# Building a nanobody against the PSG5 V-type domain: what each part of the interface asks for

The most distinctive residue of this site is an aspartate, sitting beside a glycine in a loop, on a surface that otherwise leans towards positive charge. The target is the Ig-like V-type domain of human pregnancy-specific beta-1-glycoprotein 5 (PSG5), a member of a family of proteins secreted by the placenta.

Target sequence: QVTIEALPPKVSEGKDVLLLVHNLPQNLAGYIWYKGQLMDLYHYITSYVVDGQINIYGPAYTGRETVYSNASLLIQNVTREDAGSYTLHIIKRGDRTRGVTGYFTFNLYL

Starting nanobody: QVQLVESGGGLVQVGGSLRLSCVVSGSYSGLSFLGWYRQAPGKRREMVADIDFNGNANYAGSVKGRFTISRDNAKKTSYLQMNNVKPEDTGVYYCRLIASGDYWGQGTQVTVSS

Structure prediction before any mutation:
């Protein structure tokens, strides 16, 4: 089961936060990060396709996000608009279902 | 119930051209990654071309300069334009979508004859 935690657990505006992913399944085709709880085109931040190591950047990408090989997401210089819910969708090779989804929410500390 | 349906395969003469289409139906989420793969008899399935949501394309070295991948996001369709085909282009061509899941079509046969 995939879990996500913020490092640091309490993040202030202007600082960096890592959304650290635990228990990433094996045999992945790719993964997709969304801003919010809806997995639609409008809320895409970034996707990673394992074959060819291809990063795909969506409409919600701000240029401040970095995704790592373990699917963890670094957000630099956090703004008020970055706070809220995040969704990580993991796609297994050949899996025609909706794969595995992780959810996380962080708030800014003033 | 995402479905990928390839069309446009068939017999083509060496040096000729052929255009493959892949129509995606059903509901999926996420930024889509579309690809074309092929499998010749007795060989492993290999990547031919892929294209991301933003239109950035990649090609296998063996087809670069001869094949062009494109997509029409409004029609949920991927195209593979095959120009100056060679006998080694013979095989079953499969469409792939990586989105909410990892989806494959059933394939369309391309046969290059002299």
């Amino acid at each position: 089961q995939v879990t996500i935690e913020a490092l640091p657990p309490k993040v202030s505006e202007g600082k960096d936060v890592l959304l650290l992913v635990h228990n990433l399944p094996q045999n992945l085709a790719g993964y997709i990060w969304y801003k919010g709880q809806l997995m639609d085109l409008y809320h895409y931040i970034t996707s990673y396709v394992v074959d060819g190591q291809i990063n795909i950047y969506g409409p919600a990408y701000t240029g401040r996000e970095t995704v790592y090989s373990n699917a963890s997401l670094l957000i630099q210089n956090v703004t008020r608009e970055d706070a809220g819910s995040y969704t990580l969708h993991i796609i297994k090779r050949g899996d025609r279902t909706r794969g595995v989804t992780g959810y996380f929410t962080f708030n800014l500390y003033l | 119930q995402v479905q990928l349906v390839e069309s446009g395969g068939g017999l083509v003469q060496v040096g000729g051209s052929l255009r493959l289409s892949c129509v995606v139906s059903g509901s999926y989420s996420g930024l889509s990654f579309l690809g074309w793969y092929r499998q010749a008899p007795g060989k492993r399935r290999e990547m031919v071309a892929d294209i991301d949501f933003n239109g950035n394309a990649n090609y296998a070295g063996s087809v670069k300069g001869r094949f062009t991948i494109s997509r029409d996001n409004a029609k949920k369709t991927s195209y593979l334009q095959m120009n100056n085909v060679k006998p080694e282009d013979t095989g079953v061509y499969y469409c792939r979508l990586i989105a909410s899941g990892d989806y494959w079509g059933q394939g369309t046969q391309v046969t290059v004859s002299s």

That aspartate is the target's D51. Numbering simply runs along each chain as shown, so it won't match the usual antibody schemes. Both chains have an R96, so watch whose is meant.

Treat the structures and the binding effects here as sensible guesses from a predictive model; nobody measured them.

In the starting model, the binder's CDR3 covered two kinds of surface. Its R96 formed a salt bridge with the target's D51, and its D102 sat at the loop running from R93 to G99. CDR1 and CDR2 lay over nonpolar strand residues (V49, I54, I56) and over L41 and Y44. Each step below put one or two swaps into the best design so far, which I'll call the template.

## CDR3 at the charged loops, with CDR1 alongside

Step 1 was D102L, in CDR3. The D102L variant's engagement with the target was predicted to fade badly, so the template stayed. The original D102 side chain hydrogen-bonded to the backbone of the target's G94 and packed against A29 and R93, while its own backbone paired with that of D95. With leucine, the model found no binding pose it trusted. A likely reason is that leucine is nonpolar and can't replace the aspartate's hydrogen bond.

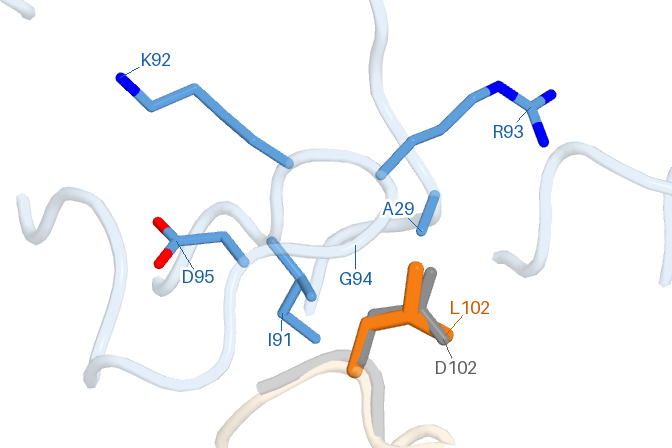
D102L laid onto the earlier design's pose, with the old side chain in gray, the new one in orange and target residues including A29, R93, G94 and D95 in blue. Only one of the repeated predictions is pictured each time, with dashes for its possible hydrogen bonds; the text counts only contacts that most of the models share.

Step 2 paired S29G in CDR1 with Y103R in CDR3. Grafting S29G and Y103R onto the template was predicted to loosen its grip on the target severely, and neither was kept. S29 had made only glancing contact with the target's M39 and R98, whereas Y103 lay against the target's R96. No reliable pose came back. Arginine at 103 would probably bring like charge towards that R96, but the pair can't be untangled from this step.

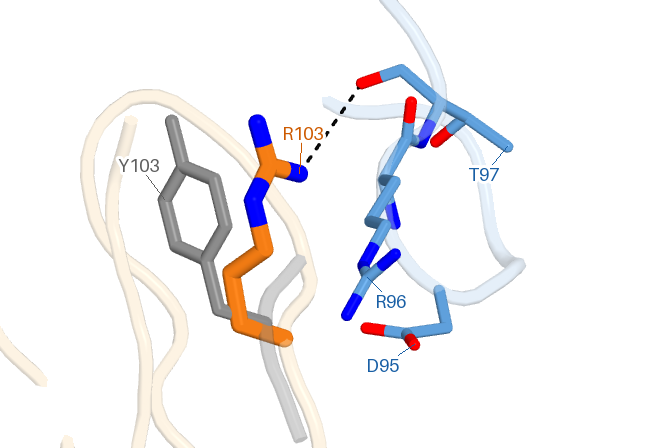
Y103R in close-up, with the target's D95, R96 and T97.

Step 3 paired L31W in CDR1 with R96K in CDR3. The verdict on L31W plus R96K was much reduced predicted binding, and the template was unchanged. L31 had rested on the target's Y44, and the binder's R96 had held the salt bridge to D51 despite having the target's R93, a like charge, close by. The model couldn't settle on a pose for the double variant. Lysine keeps the positive charge and tryptophan is far bulkier than leucine, so the bulk may have hurt, but nothing here separates the two.

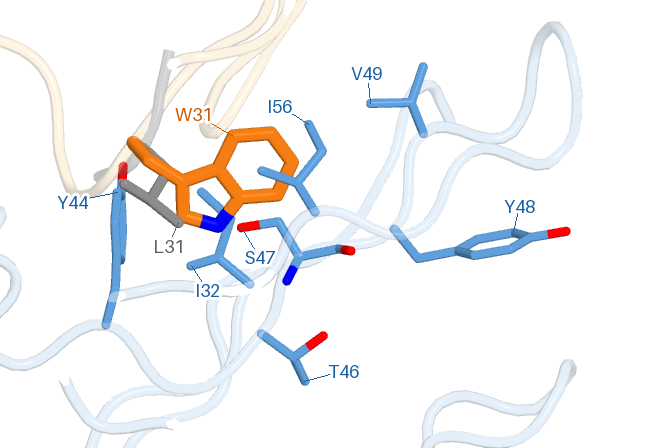
L31W laid onto the earlier design's pose, with target residues including Y44, V49 and I56.

Step 4 was R96S, on its own. The model said R96S would greatly weaken the interface with the target, so arginine stayed. The salt bridge to D51 was the contact at stake, and the variant gave no dependable pose to show what replaced it. Serine is short and uncharged, so it presumably left D51 without a partner.

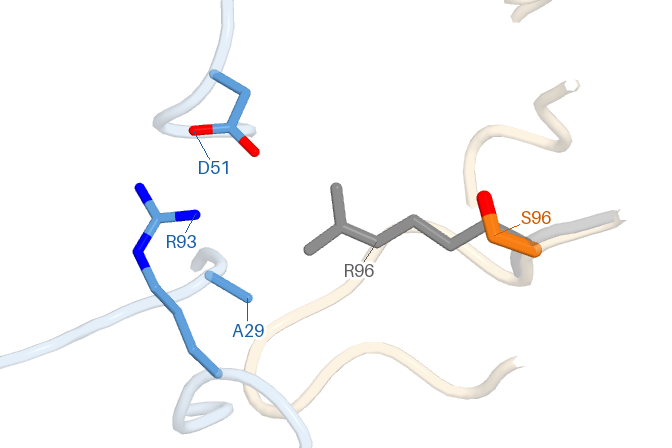
R96S laid onto the earlier design's pose, with the target's A29, D51 and R93.

Step 5 returned to CDR3's other charged residue with D102M. Swapped into the template, the D102M change was predicted to impair binding to the target heavily, and it was dropped. The same contacts with A29, R93, G94 and D95 were at risk, and again no trustworthy pose emerged. Methionine is flexible but nonpolar, so it likely fails for the same reason as leucine.

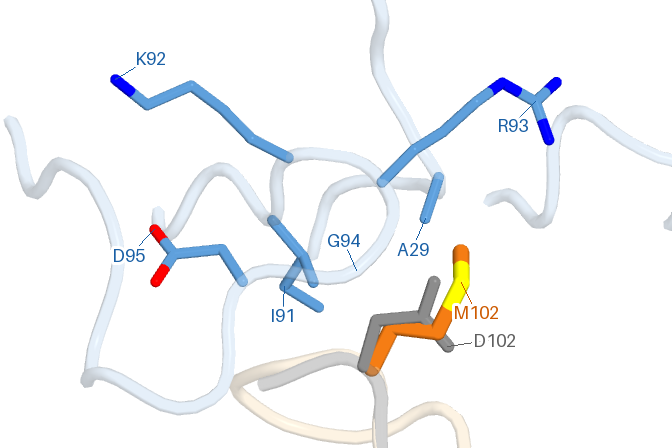
D102M laid onto the earlier design's pose, with target residues including A29, R93, G94 and D95.

Step 6 combined G30M in CDR1 with D102A in CDR3. Entry for G30M and D102A: relative to the template, predicted binding deteriorated sharply, and neither went forward. G30 had only grazed the target's Y34 and M39, while D102 had its full set of contacts at the loop. The pose was lost. Alanine lacks the carboxylate, which fits the earlier swaps at 102, though G30M may have contributed.

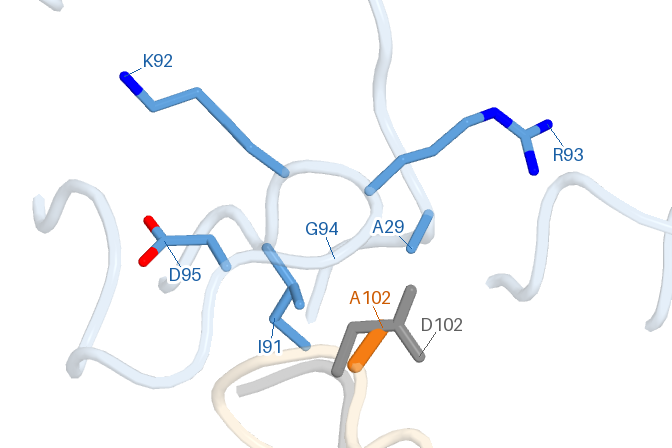
D102A laid onto the earlier design's pose, with target residues including A29, R93, G94 and D95.

Step 7 was D102E. The D102E variant's engagement with the target was predicted to fade drastically, leaving the template as it was. Glutamate keeps the negative charge of the aspartate that bonded to G94's backbone, yet the model still had no firm pose to offer. Since glutamate is one carbon longer, the likely inference is that length matters here as well as charge.

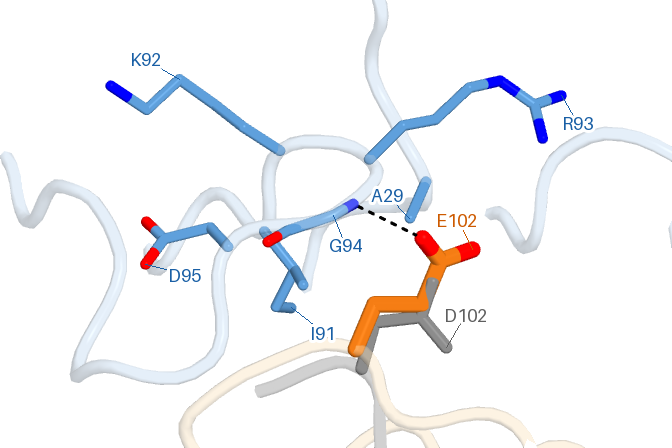
D102E in close-up, with target residues including A29, R93, G94 and D95.

Step 8 was R96Y. Grafting R96Y onto the template was predicted to loosen its grip on the target severely, so the binder's arginine remained. The salt bridge to D51 was again the contact in question, and no convincing pose replaced it. Tyrosine is large and polar but carries no positive charge, so size alone probably can't stand in for arginine beside D51.

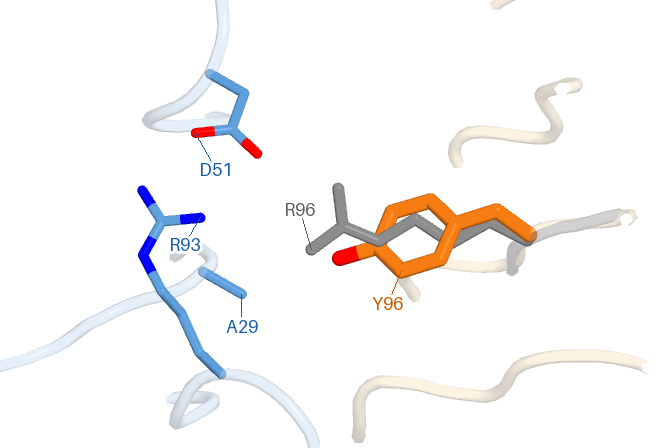
R96Y laid onto the earlier design's pose, with the target's A29, D51 and R93.

## The nonpolar strands under CDR1 and CDR3

Step 9 was F33V, in CDR1. The verdict on F33V was essentially unchanged predicted binding, and phenylalanine stayed in the template. F33 had packed on the target's V49, I54 and I56; valine kept only V49. Elsewhere, the binder's Y37 came to rest on D51 and its N58 on I54. Valine is smaller but still nonpolar, and those new contacts may have made up for the lost ones.

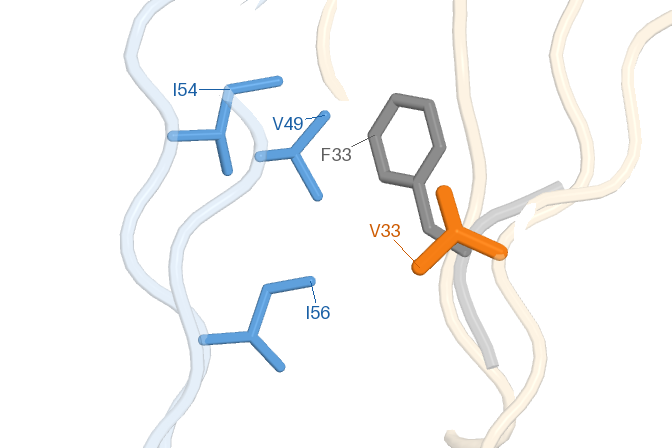
F33V in close-up, with the target's V49, I54 and I56.

Step 10 paired S29M with F33W, both in CDR1. The model said S29M plus F33W would greatly weaken the interface with the target, and both were discarded. S29 had barely met M39 and R98, while F33 covered the V49, I54 and I56 patch. The double variant had no pose worth reading. Both new side chains are larger than the old ones, so crowding is a fair guess, but the blame can't be assigned to either.

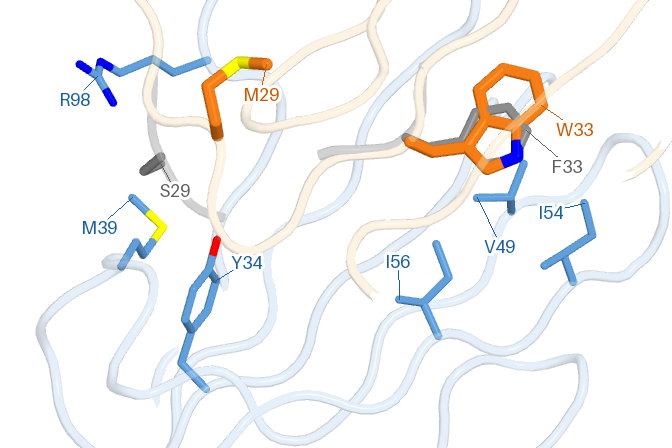
S29M and F33W laid onto the earlier design's pose, with target residues including M39, V49, I54, I56 and R98.

Step 11 went back to CDR3 with D102Q. Swapped into the template, the D102Q change was predicted to impair binding to the target heavily, and aspartate held its place. The contacts with A29, R93, G94 and D95 had no confident replacement. Glutamine can hydrogen-bond, but it is longer than aspartate and uncharged, and either difference could plausibly be the problem.

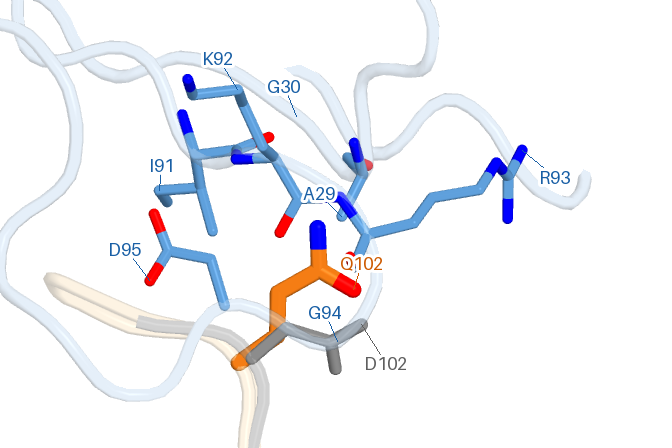
D102Q laid onto the earlier design's pose, with target residues including A29, R93, G94 and D95.

Step 12 was I98L, also in CDR3. Entry for I98L: relative to the template, predicted binding improved clearly, and L98 became part of the new template. I98 had packed on the target's I91 alone; L98 packed on I91, A29 and V49. The two residues are equally greasy and equal in size, so the gain probably comes from leucine's different branching, which suits this nonpolar patch better.

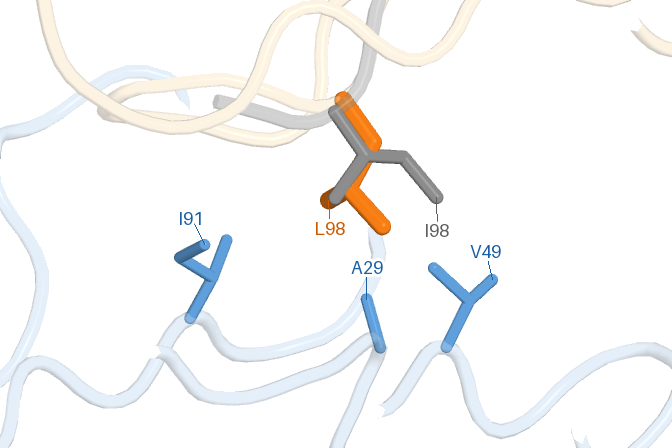
I98L in close-up, with the target's A29, V49 and I91.

## CDR2 and the L41/Y44 edge

Step 13 paired G30S in CDR1 with N58R in CDR2. The G30S and N58R variant's engagement with the target was predicted to intensify clearly, and both swaps were carried forward. S30 made no steady contact, where G30 had only brushed Y34 and M39. N58 had scarcely met I54, while R58 packed on it. Nearby, L31 moved from I32 to L41, and F53 picked up G58. Arginine's long side chain likely helps it cover I54, though the step doesn't isolate its share.

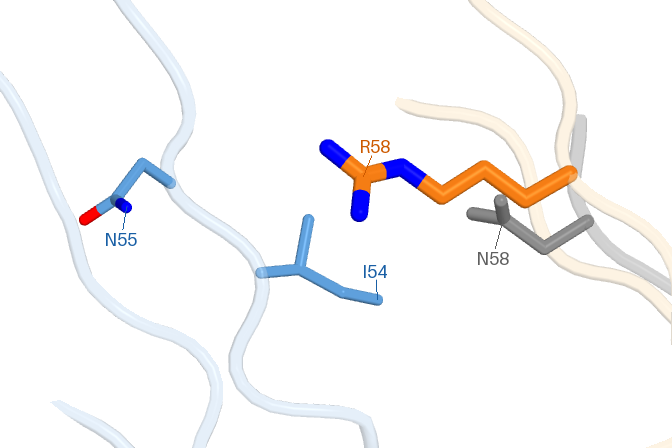
N58R in close-up, with the target's I54 and N55.

Step 14 was F53V, in CDR2. Grafting F53V onto the template was predicted to leave its grip on the target about the same, so F53 stayed. F53 had packed on the target's Y44, I56 and G58; V53 kept only Y44, and F33 lost I56 too. Valine remains nonpolar, but the contacts alone don't explain why so little changed.

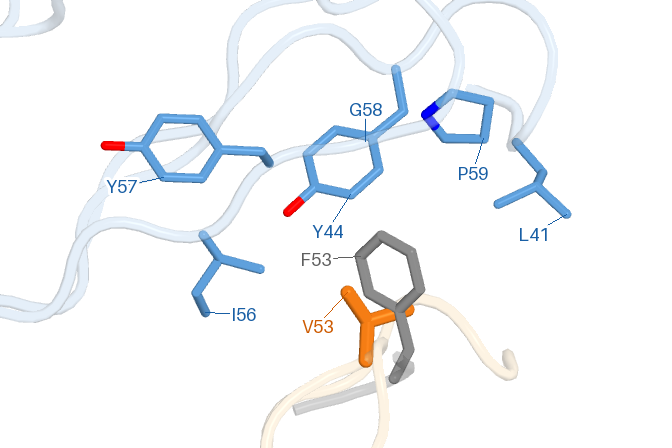
F53V in close-up, with target residues including L41, Y44, I56 and G58.

Step 15 was R58D. The verdict on R58D was severely reduced predicted binding, and R58 was retained. Arginine had been packing on I54, and with aspartate the model lost confidence in the whole pose. Aspartate is short and negatively charged, so it probably makes a poor cover for a nonpolar isoleucine.

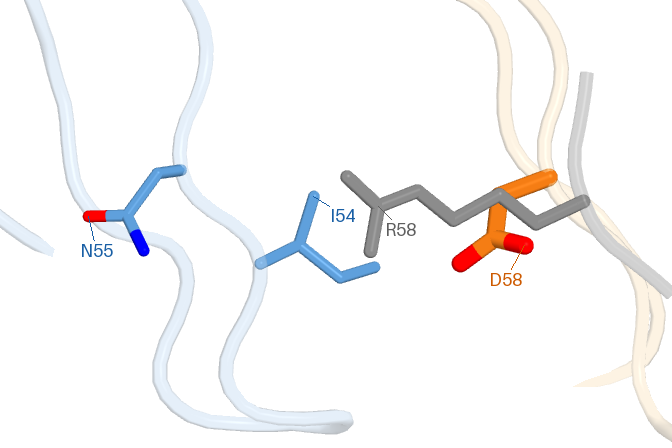
R58D in close-up, with the target's I54 and N55.

Step 16 paired F53S with R58V, both in CDR2. The model said F53S plus R58V would greatly weaken the interface with the target, and the template kept both original residues. This time there were contacts to read. V58 still packed on I54, but S53 hardly met I56 and lost Y44 and G58. Farther off, N54 lost its side-chain hydrogen bond to Y57's backbone, and D102 gave up A29 and shifted its backbone pairing from D95 to the target's R96. L31 and Y37 gained contacts with I32 and D51. Serine is small and polar, a likely poor substitute for phenylalanine here, but the two swaps came together.

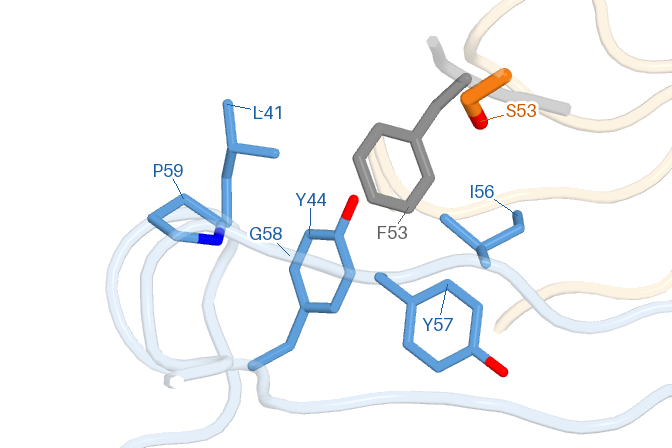
F53S in close-up, with target residues including L41, Y44, I56 and G58.

Step 17 was L31S, in CDR1. Swapped into the template, the L31S change was predicted to boost binding to the target clearly, and it was kept. L31 had packed on D40 and L41; S31 packed on L41 and Y44, and F53 gained L41. Serine's smaller size may leave F53 more room at L41.

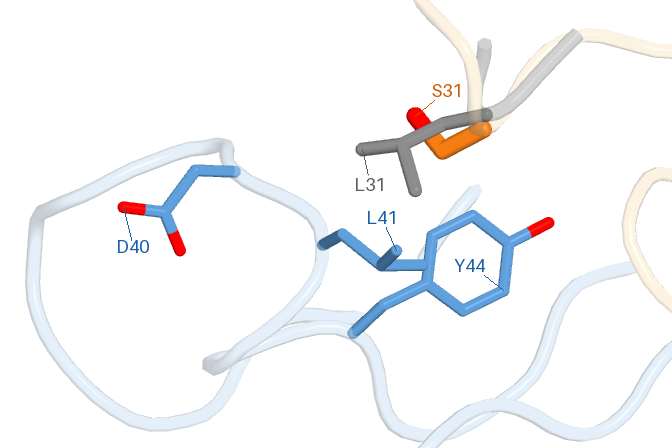
L31S in close-up, with the target's D40, L41 and Y44.

The best design overall was therefore the one from this last step, carrying G30S, L31S, N58R and I98L. It was predicted to bind far better than the starting nanobody, with a confidently modelled interface.

Final design: QVQLVESGGGLVQVGGSLRLSCVVSGSYSSSSFLGWYRQAPGKRREMVADIDFNGNARYAGSVKGRFTISRDNAKKTSYLQMNNVKPEDTGVYYCRLLASGDYWGQGTQVTVSS

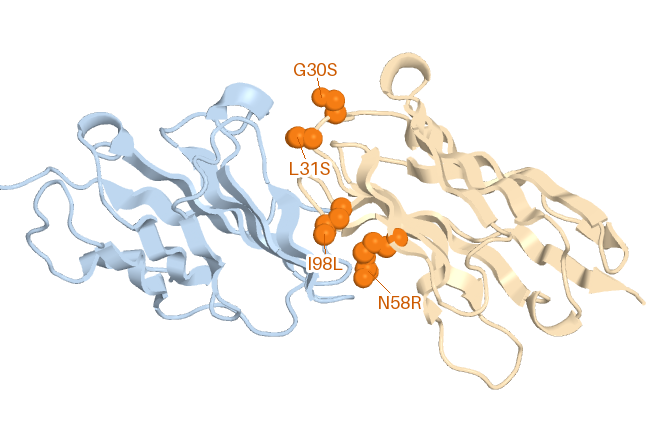
The whole final complex, with the target in pale blue, the binder in pale orange and the side chains that differ from the start as orange spheres.

## What this target wants from a binder

The predictions favor an aspartate at binder position 102, facing G94 and D95. Leucine, methionine, glutamate and glutamine each failed there alone, and alanine failed alongside G30M, so avoid both nonpolar and longer side chains. At binder position 96, they favor arginine opposite D51. Serine and tyrosine fell sharply on their own; lysine was only tried with L31W, so it remains an open question.

Over the nonpolar strands, position 98 wants leucine rather than isoleucine, to reach A29, V49 and I91. Position 33 accepts phenylalanine or valine about equally; tryptophan looks risky, but was only seen with S29M. Position 58 seems to want a long side chain over I54: arginine did well alongside G30S, and aspartate is one to avoid. Valine there was never tested alone.

At the L41/Y44 edge, a nonpolar residue at 53 is the safer choice, since valine matched phenylalanine and serine was seen only in a failed pair. Position 31 favors small serine over leucine, while tryptophan's failure there is clouded by R96K. Keeping tyrosine at 103 is sensible, as arginine fell there, though only together with S29G. V2, D52, N54 and S100 also contact the target in the final model, but they were never varied, so their importance is untested.